Side-chain variants of a minibinder against a bacterial DUF488 domain-containing protein

The starting design is a 65-residue minibinder that rests three helices and a loop against a bacterial DUF488 domain-containing protein. Every structure described here, and every judgement of how a mutation affects binding, comes from computation rather than measurement.

Target sequence: MNVFTIGFSQKSAEQFFKLLTENKVKKLIDIRLNNKSQLAGFANAKHLPYFLKLHNIEYEYKLELAPSKELLNGYKDKTISWEGYIKVYNKLLIDRNVLNDISIDDLDSIVLLCSEPTAEQCHRRLLSEYLAKYFNNITIKHL

Starting binder sequence: NILTRREEPEAKEMLRYLLFTDDDGGMARLIEYLKREYGMNYQQDEALLVRLHDIIMEEERRAAQ

Here is the predicted structure of the unmutated complex.
Amino acid sequence: MNVFTIGFSQKSAEQFFKLLTENKVKKLIDIRLNNKSQLAGFANAKHLPYFLKLHNIEYEYKLELAPSKELLNGYKDKTISWEGYIKVYNKLLIDRNVLNDISIDDLDSIVLLCSEPTAEQCHRRLLSEYLAKYFNNITIKHL
Amino acid sequence: NILTRREEPEAKEMLRYLLFTDDDGGMARLIEYLKREYGMNYQQDEALLVRLHDIIMEEERRAAQ
Repeated sequence: MNVFTIGFSQKSAEQFFKLLTENKVKKLIDIRLNNKSQLAGFANAKHLPYFLKLHNIEYEYKLELAPSKELLNGYKDKTISWEGYIKVYNKLLIDRNVLNDISIDDLDSIVLLCSEPTAEQCHRRLLSEYLAKYFNNITIKHL
Repeated sequence: NILTRREEPEAKEMLRYLLFTDDDGGMARLIEYLKREYGMNYQQDEALLVRLHDIIMEEERRAAQ
């Protein structure tokens, strides 16, 4: 089964939704700590569910999958390295027991959303890898 | 099927307003307005609203320079 990740920065709405529809994404899971920036356009959580509905894609916000405020701020102000971020974020996933409420059937053709243009230094990659560790037959594709 | 010259600018300015105000649920009202007044279906609404969004965001970006 396919689990996707995507970021909205540096993408037009046309590019963003084309990536989702071409890959037959069924559900977008928003894992952002802050999802209502007025400058985000289509990606503002006030608008995004309606744009997704126009493409027959479900929307869900899962704040428990976001980094903590402390972790995000520590990384932004450079008091936490990326290596440190990985350790703290992965511990958050364990401490929050995020797998308890996830079944393999919940993961088919989902996309994990954050803001960053690439997945390399983003919690969306870390989360996708965590899911692939504990569930069988997951293919990860970063859009 | 194709919006007239008047209809598209109206939809664009309604979308611009919604993108930059704190109005929850405005997108749903815009979609229903387009269906009621112009007979659009959701797929025509999808392509139009995505295109208008990108035009609006480019105009706003240029105006901020």

The binder's first helix places Leu19 against target Gly41 and His47, and the following loop holds target Lys46 through the Thr21 backbone and a salt bridge from Asp22. Met27, Ala28 and Ile31 of the second helix cover a hydrophobic patch around target Tyr50, Phe51 and Leu54. The third helix runs from target Leu54 past Ala13 to the loop carrying Gly41. This design is the initial lead, and mutations always refer to binder residues.

The first step, p.His53Trp, replaces a third-helix histidine that lies against target Ala13, Gly41, Phe42 and Phe51 and hydrogen-bonds to the Phe42 backbone. For this binder, the mutation is predicted to hinder binding severely. No reliable bound arrangement emerges, perhaps because the larger indole cannot fit while preserving that bond.

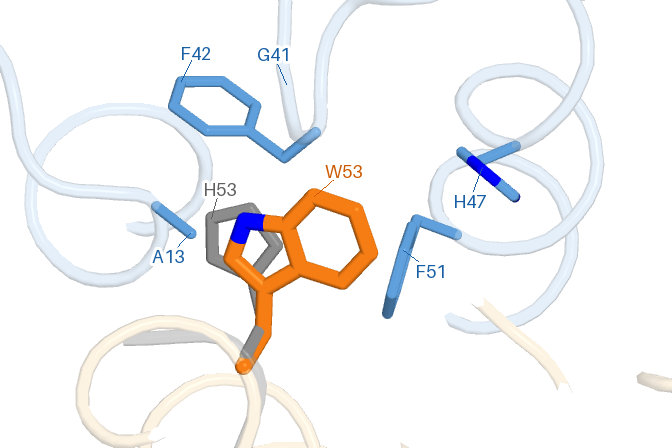
The p.His53Trp site, with the old side chain gray, the new one orange, and target Ala13, Gly41, Phe42, His47 and Phe51 blue. Throughout, dashed lines are the polar contacts of just the one model drawn; the text follows the consensus of the predictions, so the two can differ.

One helical turn along, p.Met57Asn alters a residue touching target Gly41. Modelling estimates greatly diminished binding. The variant's placement is uncertain; a short polar amide probably covers the glycine less well than a long nonpolar chain.

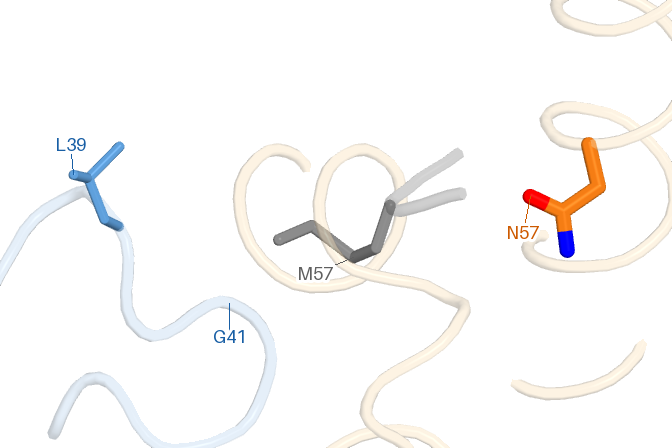
The p.Met57Asn variant laid onto the lead's pose, near target Leu39 and Gly41.

In p.Asp54Asn, the original third-helix aspartate contacts target Ser12 and Ala13 and hydrogen-bonds to the backbone of Ala13 and Glu14, close to the latter's like charge. Predicted binding moves sharply downward. The complex is no longer well defined, suggesting that a carboxylate's attraction to backbone amides at the start of this target helix outweighs any repulsion.

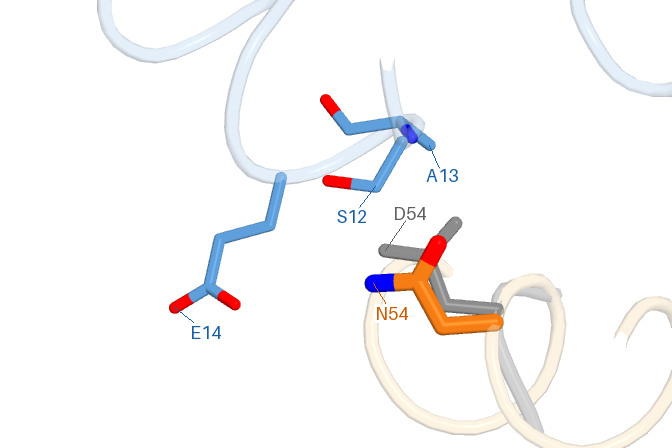
The p.Asp54Asn variant superposed on the lead's pose, with target Ser12, Ala13 and Glu14.

With p.Leu19Met, the first-helix leucine against target Gly41 and His47 becomes unbranched. Computed affinity worsens greatly. The binder finds no dependable position, so hydrophobicity alone seems insufficient here.

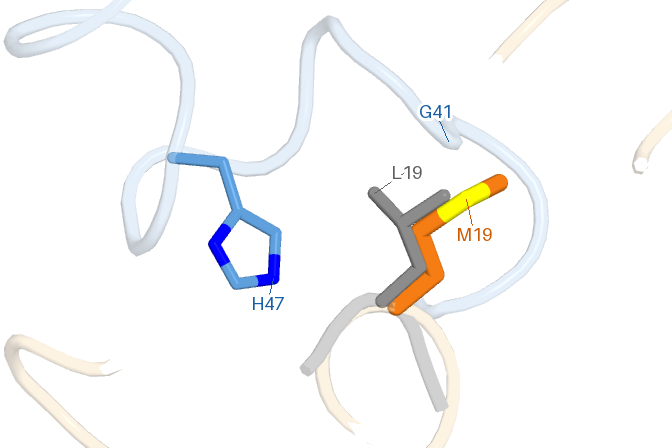
The p.Leu19Met site beside target Gly41 and His47.

The next step, p.Tyr42Asn, exchanges a third-helix tyrosine resting on target Leu54. Grafting it onto the current lead is predicted to improve its grip substantially, and it is carried forward. Asn42 still meets Leu54, now joined by binder Asp45, while binder His53 loses contact with target Phe51. The smaller residue may let this end of the helix settle more comfortably.

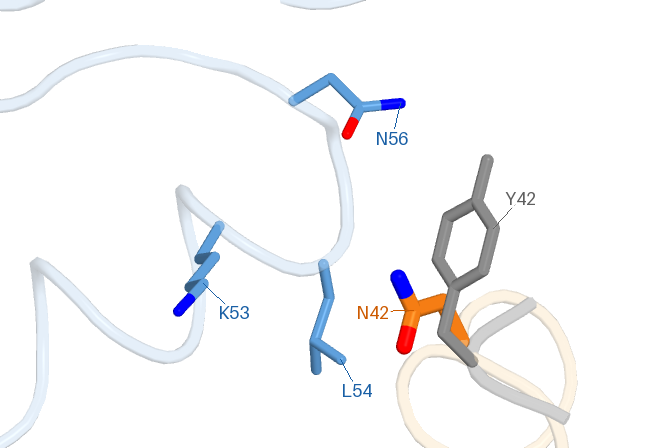
The p.Tyr42Asn site with target Lys53, Leu54 and Asn56.

On this new lead, p.Val50Tyr replaces a third-helix valine nestled among target Ala13, Glu14, Phe17 and Phe51. The mutation is expected to hinder binding badly. No convincing complex forms, plausibly because the ring overfills a recess suited to valine.

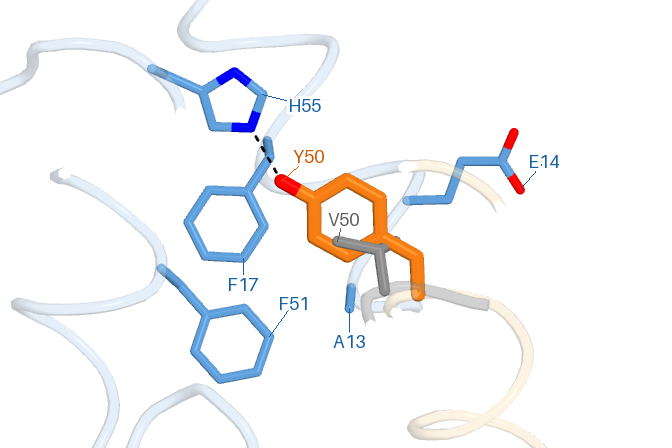
The p.Val50Tyr site among target Ala13, Glu14, Phe17, Phe51 and His55.

At the same position, p.Val50Met offers the valine's neighbours a flexible side chain. The model estimates much diminished binding. Met50 keeps target Ala13, Phe17 and Phe51 but loses Glu14, and binder Leu49 now reaches Phe51. These modest shifts hardly explain so large a fall, although valine's compact shape may matter.

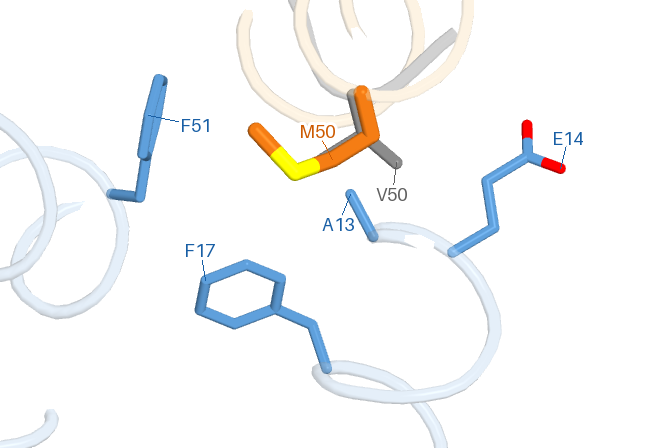
The p.Val50Met site with target Ala13, Glu14, Phe17 and Phe51.

The mutation p.His53Ser shortens the histidine, which in the current lead touches target Ala13, Gly41 and Phe42 and bonds to the Phe42 backbone. The predicted direction of binding is steeply downward. The variant cannot be placed with confidence; serine is probably too short to fill the site or reach that backbone.

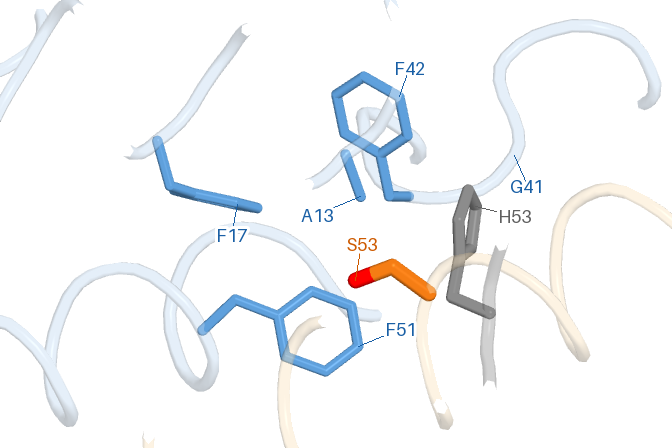
The p.His53Ser site with target Ala13, Phe17, Gly41, Phe42 and Phe51.

Next, p.Asp54Ile puts a hydrocarbon in place of the carboxylate bonded to the backbone of target Ala13 and Glu14. Modelled affinity is far worse. The binding geometry is unresolved, consistent with a need for a charged hydrogen-bond acceptor, which neither isoleucine nor asparagine supplies.

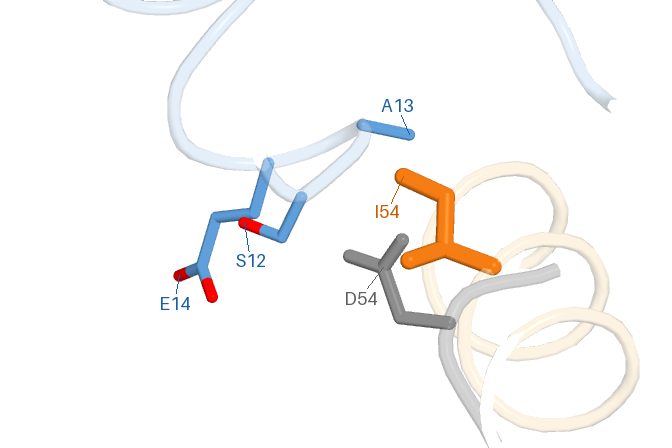
The p.Asp54Ile variant laid onto the lead's pose, beside target Ser12, Ala13 and Glu14.

With p.Val50Ala, the valine contacting target Ala13, Glu14, Phe17 and Phe51 is trimmed to a methyl side chain. This is predicted to loosen the lead's grip drastically. No trustworthy arrangement results. Alanine presumably underfills the recess, and together with the larger variants it points to a narrow size preference.

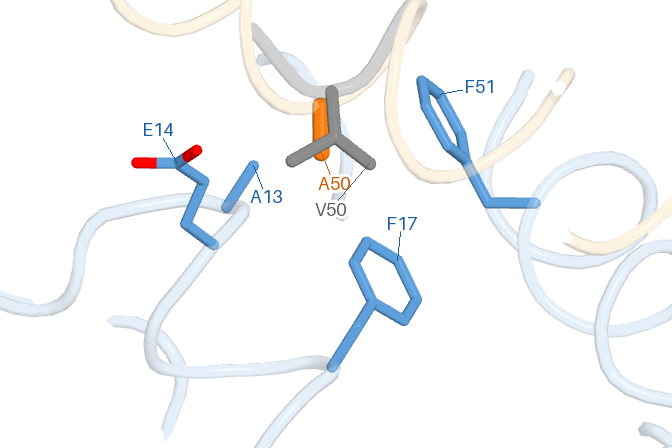
The p.Val50Ala site among target Ala13, Glu14, Phe17 and Phe51.

In the first helix, p.Leu19Ile shifts the branch point of a residue that now touches target Gly41. For this binder, the change is computed to hinder binding strongly. Its docking is uncertain, as with methionine, suggesting that leucine's particular shape suits this loop.

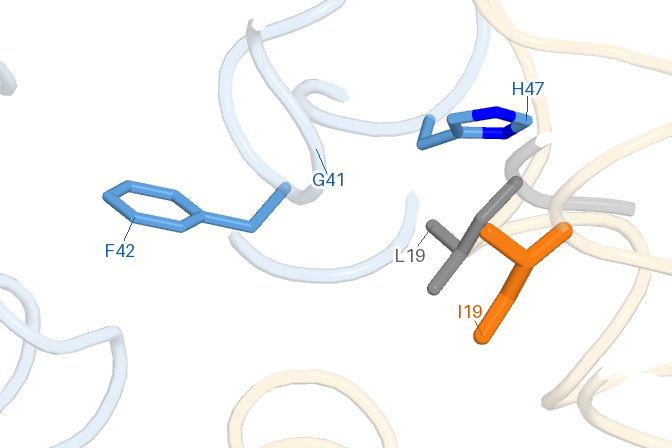
The p.Leu19Ile variant superposed on the lead's pose, near target Gly41, Phe42 and His47.

The neighbouring mutation p.Phe20Tyr adds a hydroxyl to a first-helix ring that only grazes target Gln38. Modelling estimates a large loss of binding. No well-defined complex remains, which so faint an original contact does not explain.

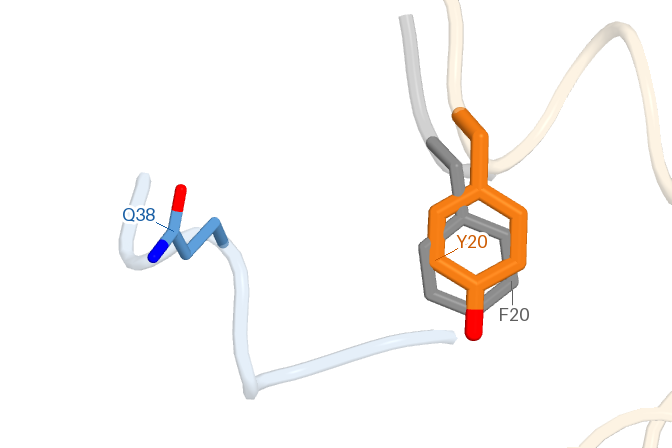
The p.Phe20Tyr site beside target Gln38.

Another step, p.Phe20Leu, swaps that ring at the edge of target Gln38 for an aliphatic group. Predicted binding falls sharply. The placement is again unreliable, and both results could reflect a role for phenylalanine in the binder's own packing.

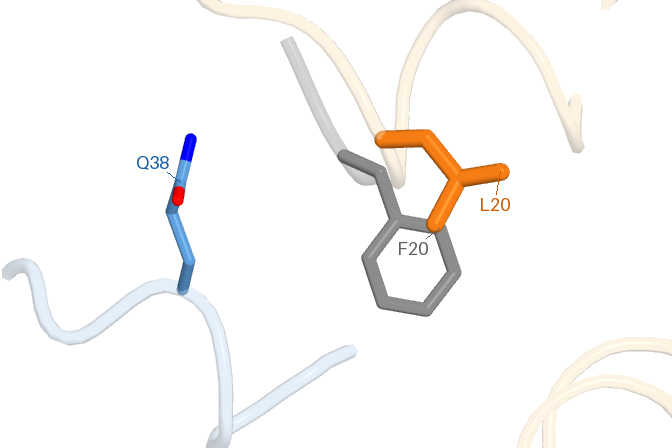
The p.Phe20Leu site beside target Gln38.

The mutation p.His53Arg substitutes a long cation for the ring lying against target Ala13, Gly41 and Phe42. Computed affinity worsens severely. Arginine, like tryptophan and serine, yields no credible bound structure, so histidine appears to match this site in both size and hydrogen-bond geometry.

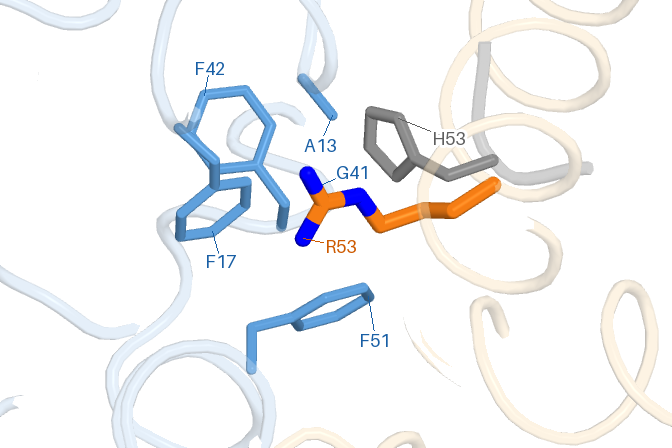
The p.His53Arg variant laid onto the lead's pose, with target Ala13, Phe17, Gly41, Phe42 and Phe51.

In p.Leu18Val, the original first-helix residue hydrogen-bonds through its backbone to target His47. Adding the mutation to the current lead improves its predicted grip, and it is retained alongside p.Tyr42Asn. Val18 only brushes His47, and binder Asp24 no longer packs against target Lys46. These contacts do not account for the gain.

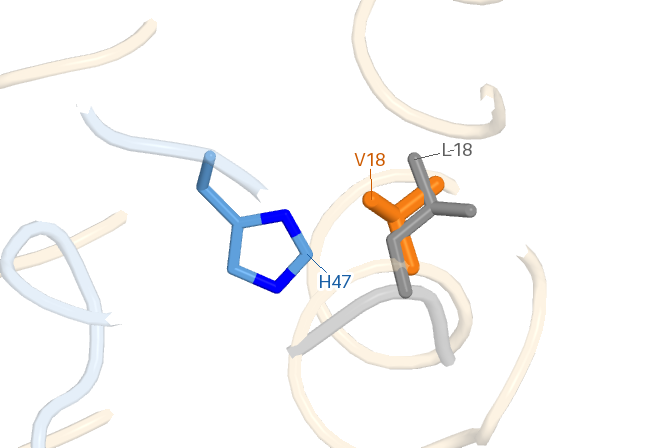
The p.Leu18Val site near target His47.

With p.Glu46Gly, the third helix gives up a side chain that lies against target Leu54 and His55 and hydrogen-bonds to His55. The mutation is predicted to help binding and is kept. Gly46 scarcely reaches either residue, binder His53 regains target Phe51, and binder Asp24 loses its salt bridge to target Lys46. Removing bulk may allow the helix to seat better, outweighing the lost polar contacts.

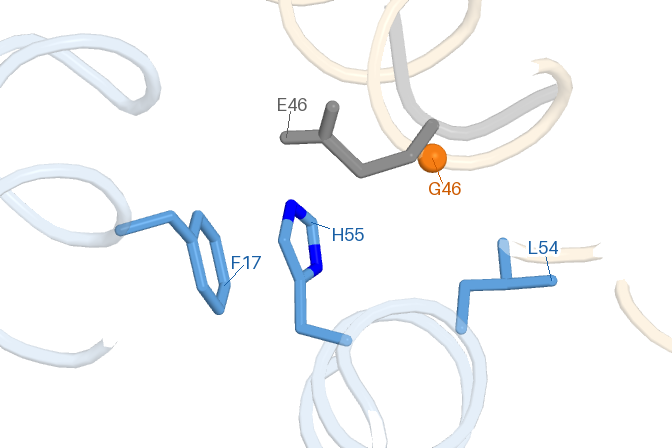
The p.Glu46Gly site with target Phe17, Leu54 and His55.

The best design in the series is therefore p.Leu18Val + p.Tyr42Asn + p.Glu46Gly, which ranks far above the start in predicted binding and has a confidently modelled interface.

Its sequence is: NILTRREEPEAKEMLRYVLFTDDDGGMARLIEYLKREYGMNNQQDGALLVRLHDIIMEEERRAAQ

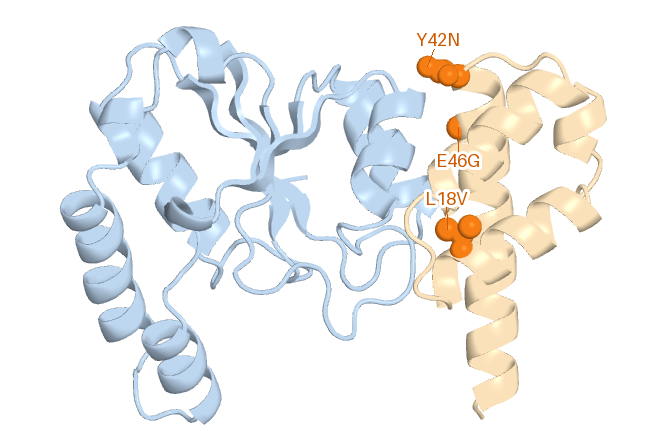
The whole final complex, with the target pale blue, the binder pale orange, and side chains differing from the start as orange spheres.

Against this target, the predictions favor a closely fitted third helix: compact Val50 against target Ala13, Phe17 and Phe51, His53 bonded to the target Phe42 backbone, the Asp54 carboxylate at the backbone of target Ala13 and Glu14, and nonpolar Met57 over target Gly41. In the first helix they favor Leu19 and Phe20 over even close chemical relatives, and valine at position 18. The second helix's hydrophobic cover of target Tyr50, Phe51 and Leu54 persists, as does the salt bridge from binder Asp22 to target Lys46, though neither is tested by mutation. Near target Leu54, the smaller asparagine and glycine are preferred at binder positions 42 and 46, even at the cost of a hydrogen bond. The changes to avoid, on these predictions, are resizing Val50 or His53, neutralizing Asp54, making Met57 short and polar, and reshaping Leu19 or Phe20.